Interviewer: The target is an SMI1/KNR4 family protein from Methanobacterium: MKESYPDQFMVSYENKKKSYLFNLKWEDTHLVLKELSDDQPDMQENITPTASEWLDFWHRMDEIGIWDWYGEYIMTCSDACMEGDEWEIHILYGDVRIESYGANSYPSTFREFVKSLEELTGVVIEFIQED

The starting nanobody, numbered sequentially, is: QVKLEESGGGLVQAGRSLRLSCAASEHFSRFSVIGWFRQAPGKERESVAVINLSERTTSYADSVKGRFTISRDNAKKTLYLQMNSLKPEDTAVYYCAALTVKNRDEWSWGQGTQVTVSS

Co-folded model of the target and the binder:
């Protein structure tokens, strides 16, 4: 039997150079999305993805291998990384779990994860990844 | 349903400038693509200036590069087109159009605003 909703879901991303914060958290029956930026109004919305949208999201999570990501992705930088970002993921879905944190470093499938979040929420996320 | 409403069109002499506005009913983070299109009498509708928000790119038609600038005010949910050094060839109905992240198959269009450039 496959449930569509997570038991726990929290994603946080902050880009300090752009003064940008994105936060997405499951609150019992819906996602609460917060987006804060210096150059646009704060946005806070409740989002209720359909069961089908959730199941598509979980399928994509399996494809990108999120459950095998490391617990930390840390790169300390000199002046070239003064524009650092941080991200944090806590997801519990049935019998799979990921708790992962990063600073200026990312798993190879992070961009696909961000695009999956955009499809789930209907919101473009201002993520910048320097290769 | 996304609503888009253009304004700022009118009659203007060649060489002068005009700024178009497009008021959107949604926060811009809901769009994957937003931009300006135009259709001159007897011609196909063509893109003029487009922001791809997902890829963070901006593109212009060759005929307007260096003269037109697309911009936005996220707080006002308003897209702009600054049109400088206008030519009679720029005469057209100008449309604001957008695709949302969740509905990439169906453009939402405004009603259009007429721009007429006289010699």
């Amino acid at each position: 039997m496959k449930e569509s909703y997570p038991d726990q879901f929290m994603v946080s991303y902050e880009n300090k150079k752009k003064s940008y914060l994105f936060n997405l958290k499951w609150e019992d029956t819906h996602l609460v999305l917060k987006e804060l930026s210096d150059d646009q109004p704060d946005m806070q919305e409740n989002i209720t993805p359909t069961a089908s949208e959730w199941l598509d999201f979980w399928h994509r999570m399996d494809e990108i291998g999120i459950w095998d990501w490391y617990g930390e992705y840390i790169m300390t930088c000199s002046d070239a990384c003064m524009e650092g970002d941080e991200w944090e993921i806590h997801i519990l879905y049935g019998d799979v779990r990921i708790e992962s944190y990063g600073a200026n470093s990312y798993p190879s499938t992070f961009r696909e994860f961000v695009k999956s979040l955009e499809e789930l929420t209907g919101v473009v996320i201002e993520f910048i990844q320097e290769d | 349903q996304v609503k888009l409403e253009e304004s700022g069109g009118g009659l203007v002499q060649a060489g002068r400038s005009l700024r178009l506005s497009c008021a959107a009913s949604e926060h811009f983070s809901r769009f994957s693509v937003i931009g300006w299109f135009r259709q001159a009498p007897g011609k196909e509708r063509e893109s003029v200036a487009v922001i791809n928000l997902s890829e963070r790119t901006t593109s212009y038609a060759d005929s307007v590069k260096g003269r037109f600038t697309i911009s936005r005010d996220n707080a006002k949910k308003t897209l702009y087109l600054q049109m400088n050094s206008l030519k009679p060839e720029d005469t057209a109905v100008y449309y604001c159009a957008a695709l949302t992240v969740k509905n990439r198959d169906e453009w939402s269009w405004g009603q259009g605003t007429q721009v007429t450039v006289s010699s």

Designer: All structures here are models, and every effect on binding is computed from them rather than measured.

Interviewer: The first mutant is R30I, in the binder's CDR1. What does Arg30 touch?

Designer: It forms a salt bridge with the target's Glu45, hydrogen-bonds to the Thr121 backbone and rests against Val123. The predicted effect is negative, and the mutant has no reliable docked position. Isoleucine can make neither polar interaction, which probably explains the loss.

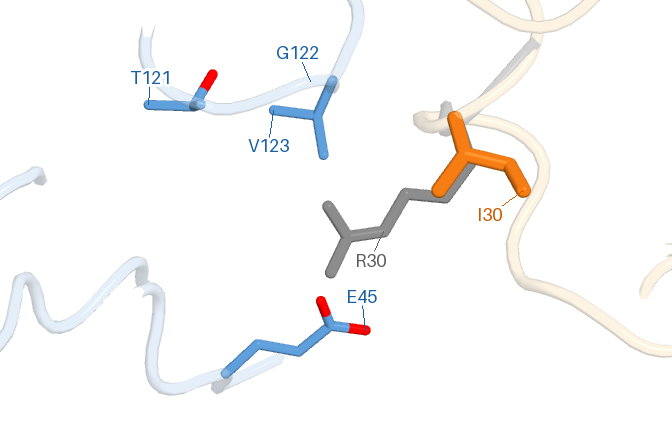
R30I beside the target's Glu45, Thr121 and Val123, with the old side chain gray, the new one orange and target residues blue. Throughout, dashed lines are the polar contacts of just the one model drawn; the text counts only contacts that most of the models share.

Interviewer: What about R56Q, in CDR2?

Designer: Arg56 lies against the target's Ile128, near the like charge of Lys18. The mutant scores level with the parent, the best design so far, which stays. Glutamine keeps the Ile128 contact and removes the repulsion, so that repulsion seems to cost little.

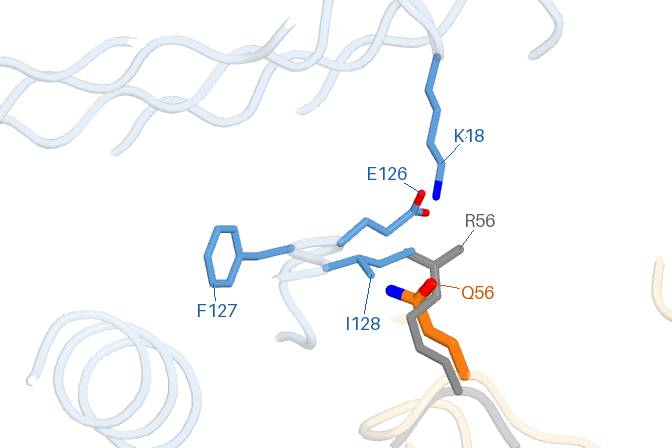
R56Q with the target's Lys18, Phe127 and Ile128.

Interviewer: And F31W, back in CDR1?

Designer: Phe31 only grazes the target's Val124. Predicted affinity is lower with tryptophan, and the complex becomes uncertain. The larger ring may be hard to accommodate in the loop.

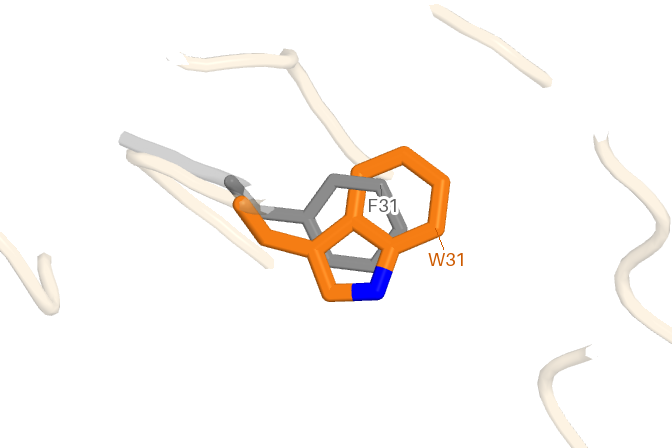
F31W, with no target residue near enough to draw.

Interviewer: Next comes S29R/S54Q/R56Y. Where do those residues start?

Designer: Ser29, in CDR1, makes a backbone-to-backbone hydrogen bond with the target's Val124. In CDR2, Ser54 brushes Val124, and Arg56 still lies on Ile128. This mutant scores far above the parent and replaces it.

Arg29 keeps the backbone bond, adds a salt bridge to the target's Glu35 and lies along Met43 and Val123. Gln54 hydrogen-bonds to Glu118. Tyr56 bonds to the backbone of Ile125 and Phe127 and packs against Glu126, Phe127 and Ile128. Longer side chains at 29 and 54 plausibly help by reaching acidic partners, but this mutant alone cannot divide the credit.

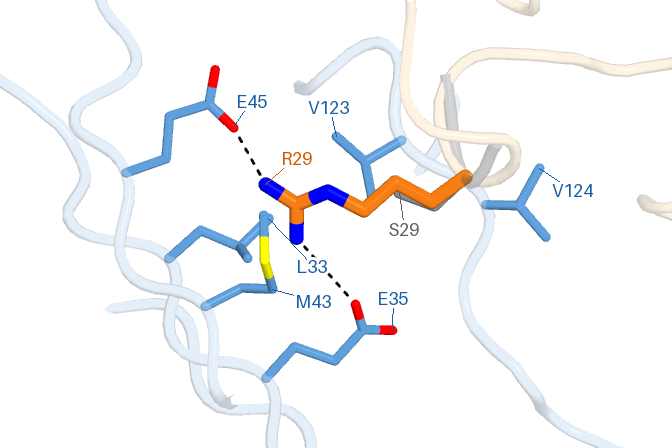
The S29R swap with the target's Glu35, Met43, Val123 and Val124.

Interviewer: What happens with Q54Y on that parent?

Designer: It replaces the glutamine bonded to the target's Glu118. The predicted effect is strongly negative, leaving no trustworthy binding arrangement. A rigid ring probably fits poorly where a flexible amide can reach the acid.

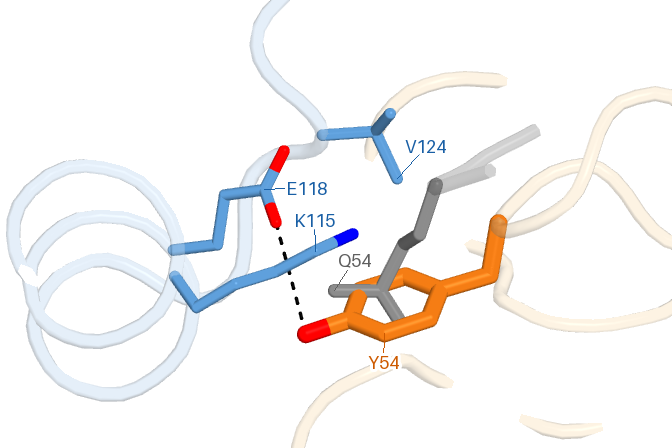
Q54Y with the target's Lys115, Glu118 and Val124.

Interviewer: How about H27W, in CDR1?

Designer: In this parent, His27 has no consistent contact with the target. Predicted affinity is higher, so the mutant becomes the parent. Trp27 lies against the target's Gln40 and Pro41, and the binder's Arg29 gains contact with Gln40 and hydrogen bonds to both residues. The broad ring suits a proline surface and may settle CDR1 against this loop.

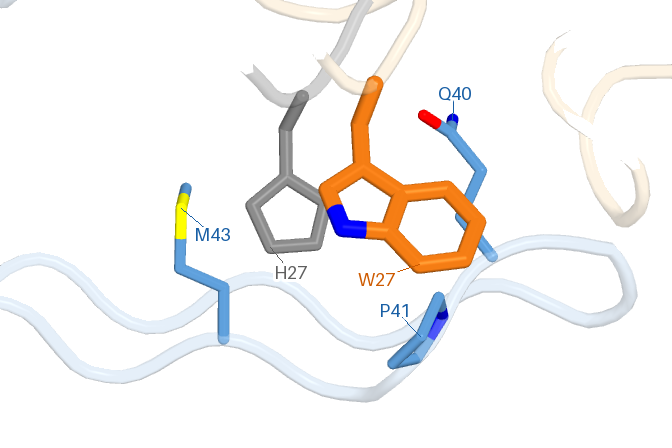
H27W with the target's Gln40, Pro41 and Met43.

Interviewer: What does W27H/R29S/Y56N change?

Designer: It replaces Trp27 on the target's Gln40 and Pro41, Arg29 with its Glu35 salt bridge and surrounding contacts, and Tyr56, which now touches Arg111, Phe127 and Ile128 and retains its hydrogen bonds. The mutant scores below the parent.

His27 touches Met43 instead, Ser29 keeps only hydrogen bonds to Glu35 and the Val124 backbone, and Asn56 has no lasting partner. The binder's framework residues Asn74 and Ala75 also lose the target's Asp39. A looser hold on that loop may contribute, though no single swap can be blamed.

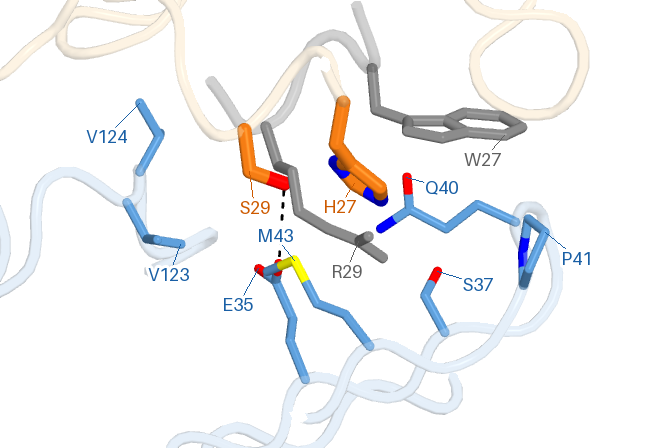
R29S and W27H with the target's Glu35, Gln40, Pro41, Met43 and Val124.

Interviewer: And S32A?

Designer: Ser32, in CDR1, makes no stable target contact. The predicted effect is neutral, and the parent stays. Alanine makes none either, so the hydroxyl appears dispensable.

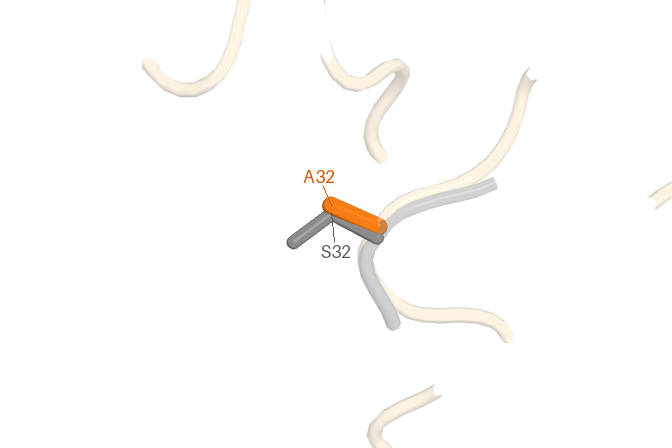
S32A, with no target residue within drawing range.

Interviewer: What about Y56G?

Designer: That removes the ring lying against the target's Arg111, Phe127 and Ile128, along with its hydrogen bonds to the Ile125 and Phe127 backbone. Predicted affinity is about unchanged, and the parent keeps Tyr56. Glycine holds no steady contact, which suggests that tyrosine's interactions add little overall, however convincing they look.

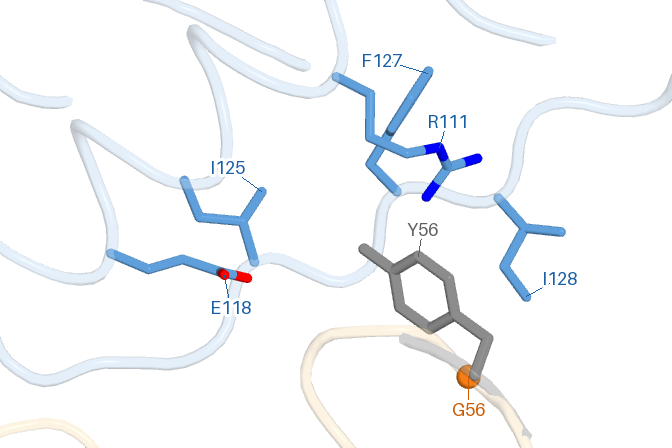
Y56G with the target's Arg111, Ile125, Phe127 and Ile128.

Interviewer: And Y56E, at the same position?

Designer: An acid replaces the same ring and its contacts. The mutant scores roughly even with the parent, which again stays. Glu56 only skims the target's Phe127 and Ile128. This position seems tolerant, so the triple mutant's large gain more likely comes from position 29, 54 or both.

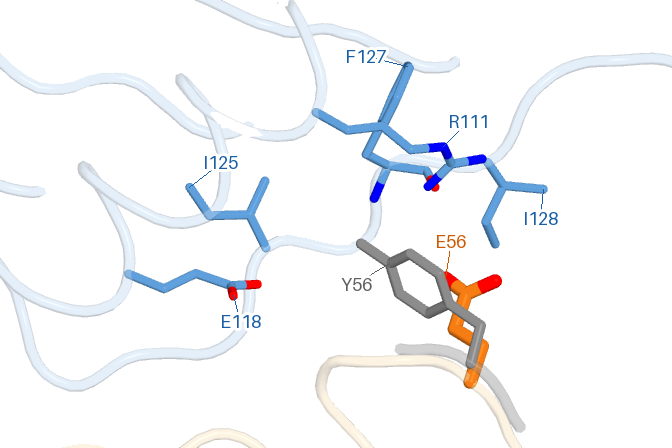
Y56E with the target's Arg111, Phe127 and Ile128.

Interviewer: Now W27L/R30H/K102S. What do those residues touch?

Designer: Trp27 covers the target's Gln40 and Pro41, Arg30 pairs with Glu45 and touches Val123, and Lys102, in CDR3, rests on Gly122. The predicted effect is negative. Leu27 retains only Pro41, His30 makes glancing contacts without the salt bridge, and Ser102 hardly reaches Gly122. Losing the charge pair is a plausible cause, but all three side chains shrink together.

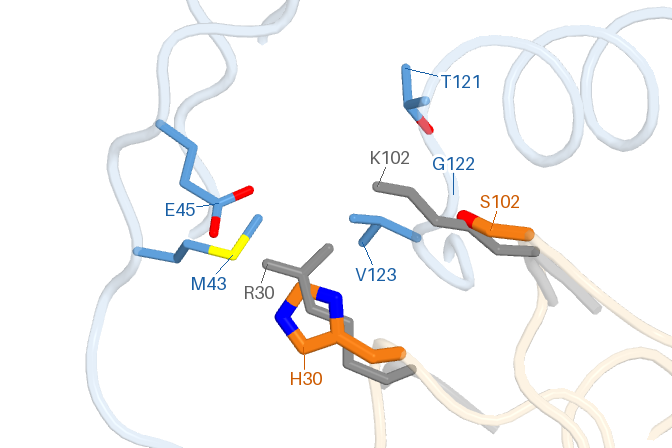
R30H and K102S with the target's Met43, Glu45, Gly122 and Val123.

Interviewer: How does V101Q fare, in CDR3?

Designer: Val101 sits against the target's Glu118 and Gly122. Predicted affinity is far lower, and no dependable complex emerges. Glycine lets a neighbor approach closely, so a compact nonpolar side chain probably fits where a longer polar one cannot.

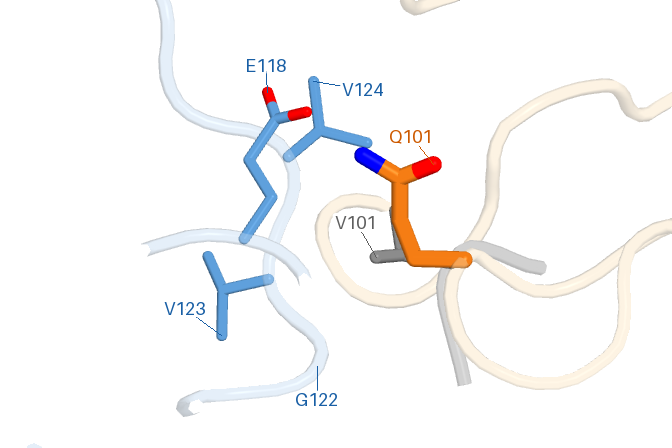
V101Q with the target's Glu118, Gly122 and Val124.

Interviewer: What about R30Q?

Designer: It replaces the arginine that pairs with the target's Glu45 and leans on Val123. The mutant scores below the parent. Gln30 just brushes Gly122, and the binder's neighboring Arg29 loses its packing against Glu35 and Val123. Together with the isoleucine result, this suggests that position 30 needs arginine's charge and reach, beyond mere polarity.

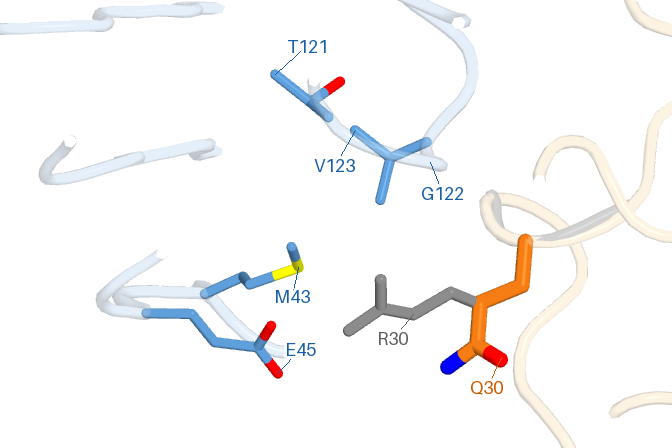
R30Q with the target's Glu45, Gly122 and Val123.

Interviewer: And R29S by itself?

Designer: Arg29 forms the salt bridge to the target's Glu35, bonds to Gln40, Pro41 and Val124, and packs along Met43 and Val123. On its own, the swap has a negative predicted effect. Ser29 retains only the backbone bond to Val124. This isolates a contribution from the arginine side chain, probably through both its charge and its long packing surface.

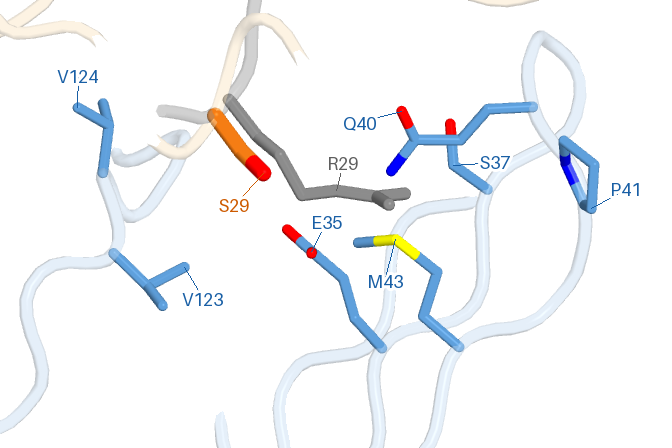
R29S with the target's Glu35, Gln40, Pro41, Met43 and Val124.

Interviewer: What does F28D do?

Designer: Phe28, in CDR1, has only a faint contact with the target's Gln40. With aspartate, the mutant scores far below the parent. Asp28 finds no steady partner, Trp27 loses Pro41, and Arg29 loses its Glu35 packing and its bond to Gln40. New links, from the binder's Gln54 to the target's Lys115 and from framework Arg72 to Glu126, do not compensate. The phenylalanine may support the shape of CDR1, and an added negative charge may also be unwelcome near an acidic surface.

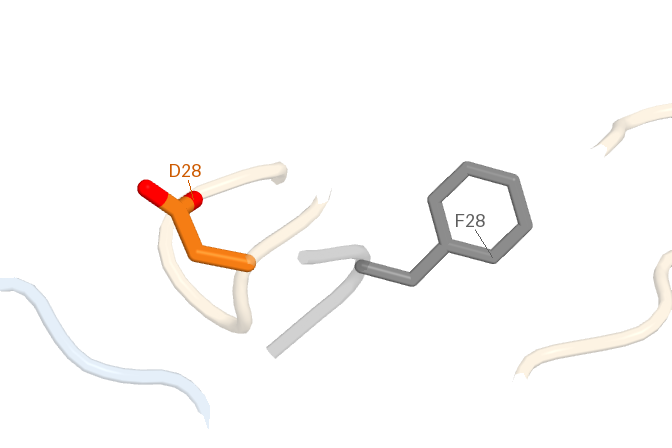
F28D, with the old binder laid onto the new pose and no target residue near enough to draw.

Interviewer: And F31L?

Designer: Phe31 still barely reaches the target's Val124. Predicted affinity is higher, and the mutant becomes the parent. Leu31 touches Val124 just as lightly, so the contacts do not explain the gain. Given tryptophan's earlier result, a smaller hydrophobic residue may simply fit the loop better.

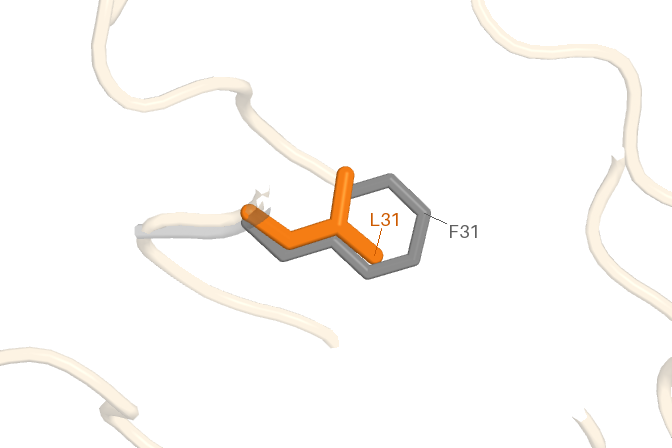
F31L, with no target residue close enough to show.

Interviewer: Which design is best overall?

Designer: The one carrying H27W/S29R/F31L/S54Q/R56Y. It scores far above the starting nanobody, and its interface is modelled with confidence: QVKLEESGGGLVQAGRSLRLSCAASEWFRRLSVIGWFRQAPGKERESVAVINLQEYTTSYADSVKGRFTISRDNAKKTLYLQMNSLKPEDTAVYYCAALTVKNRDEWSWGQGTQVTVSS

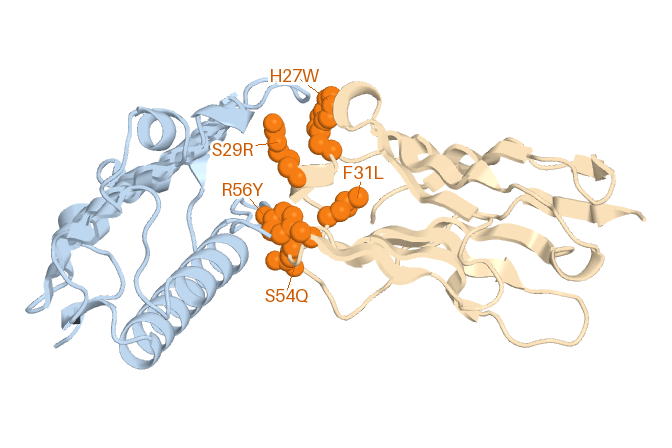
The final complex, with the target pale blue, the binder pale orange and side chains that differ from the start as orange spheres.

Interviewer: So what does this target want from a binder?

Designer: The predictions favor long, positively charged side chains in CDR1: Arg29 for the target's Glu35 and Arg30 for Glu45. Around them, they favor a broad aromatic at 27 against Gln40 and Pro41, phenylalanine retained at 28, and leucine over larger rings at 31. Elsewhere they favor a flexible hydrogen-bonding residue, Gln54, facing Glu118, and compact Val101 against Gly122.

The final model also pairs the binder's Glu55, Lys102 and Arg104 with the target's Lys115, Glu53 and Glu119, and places Asn74 and Ala75 on Asp39, though none of these is tested alone. Positions 32 and 56 appear forgiving. The predictions argue against giving up either arginine at 29 or 30, and against tryptophan at 31, with the largest losses coming from aspartate at 28, tyrosine at 54 and glutamine at 101.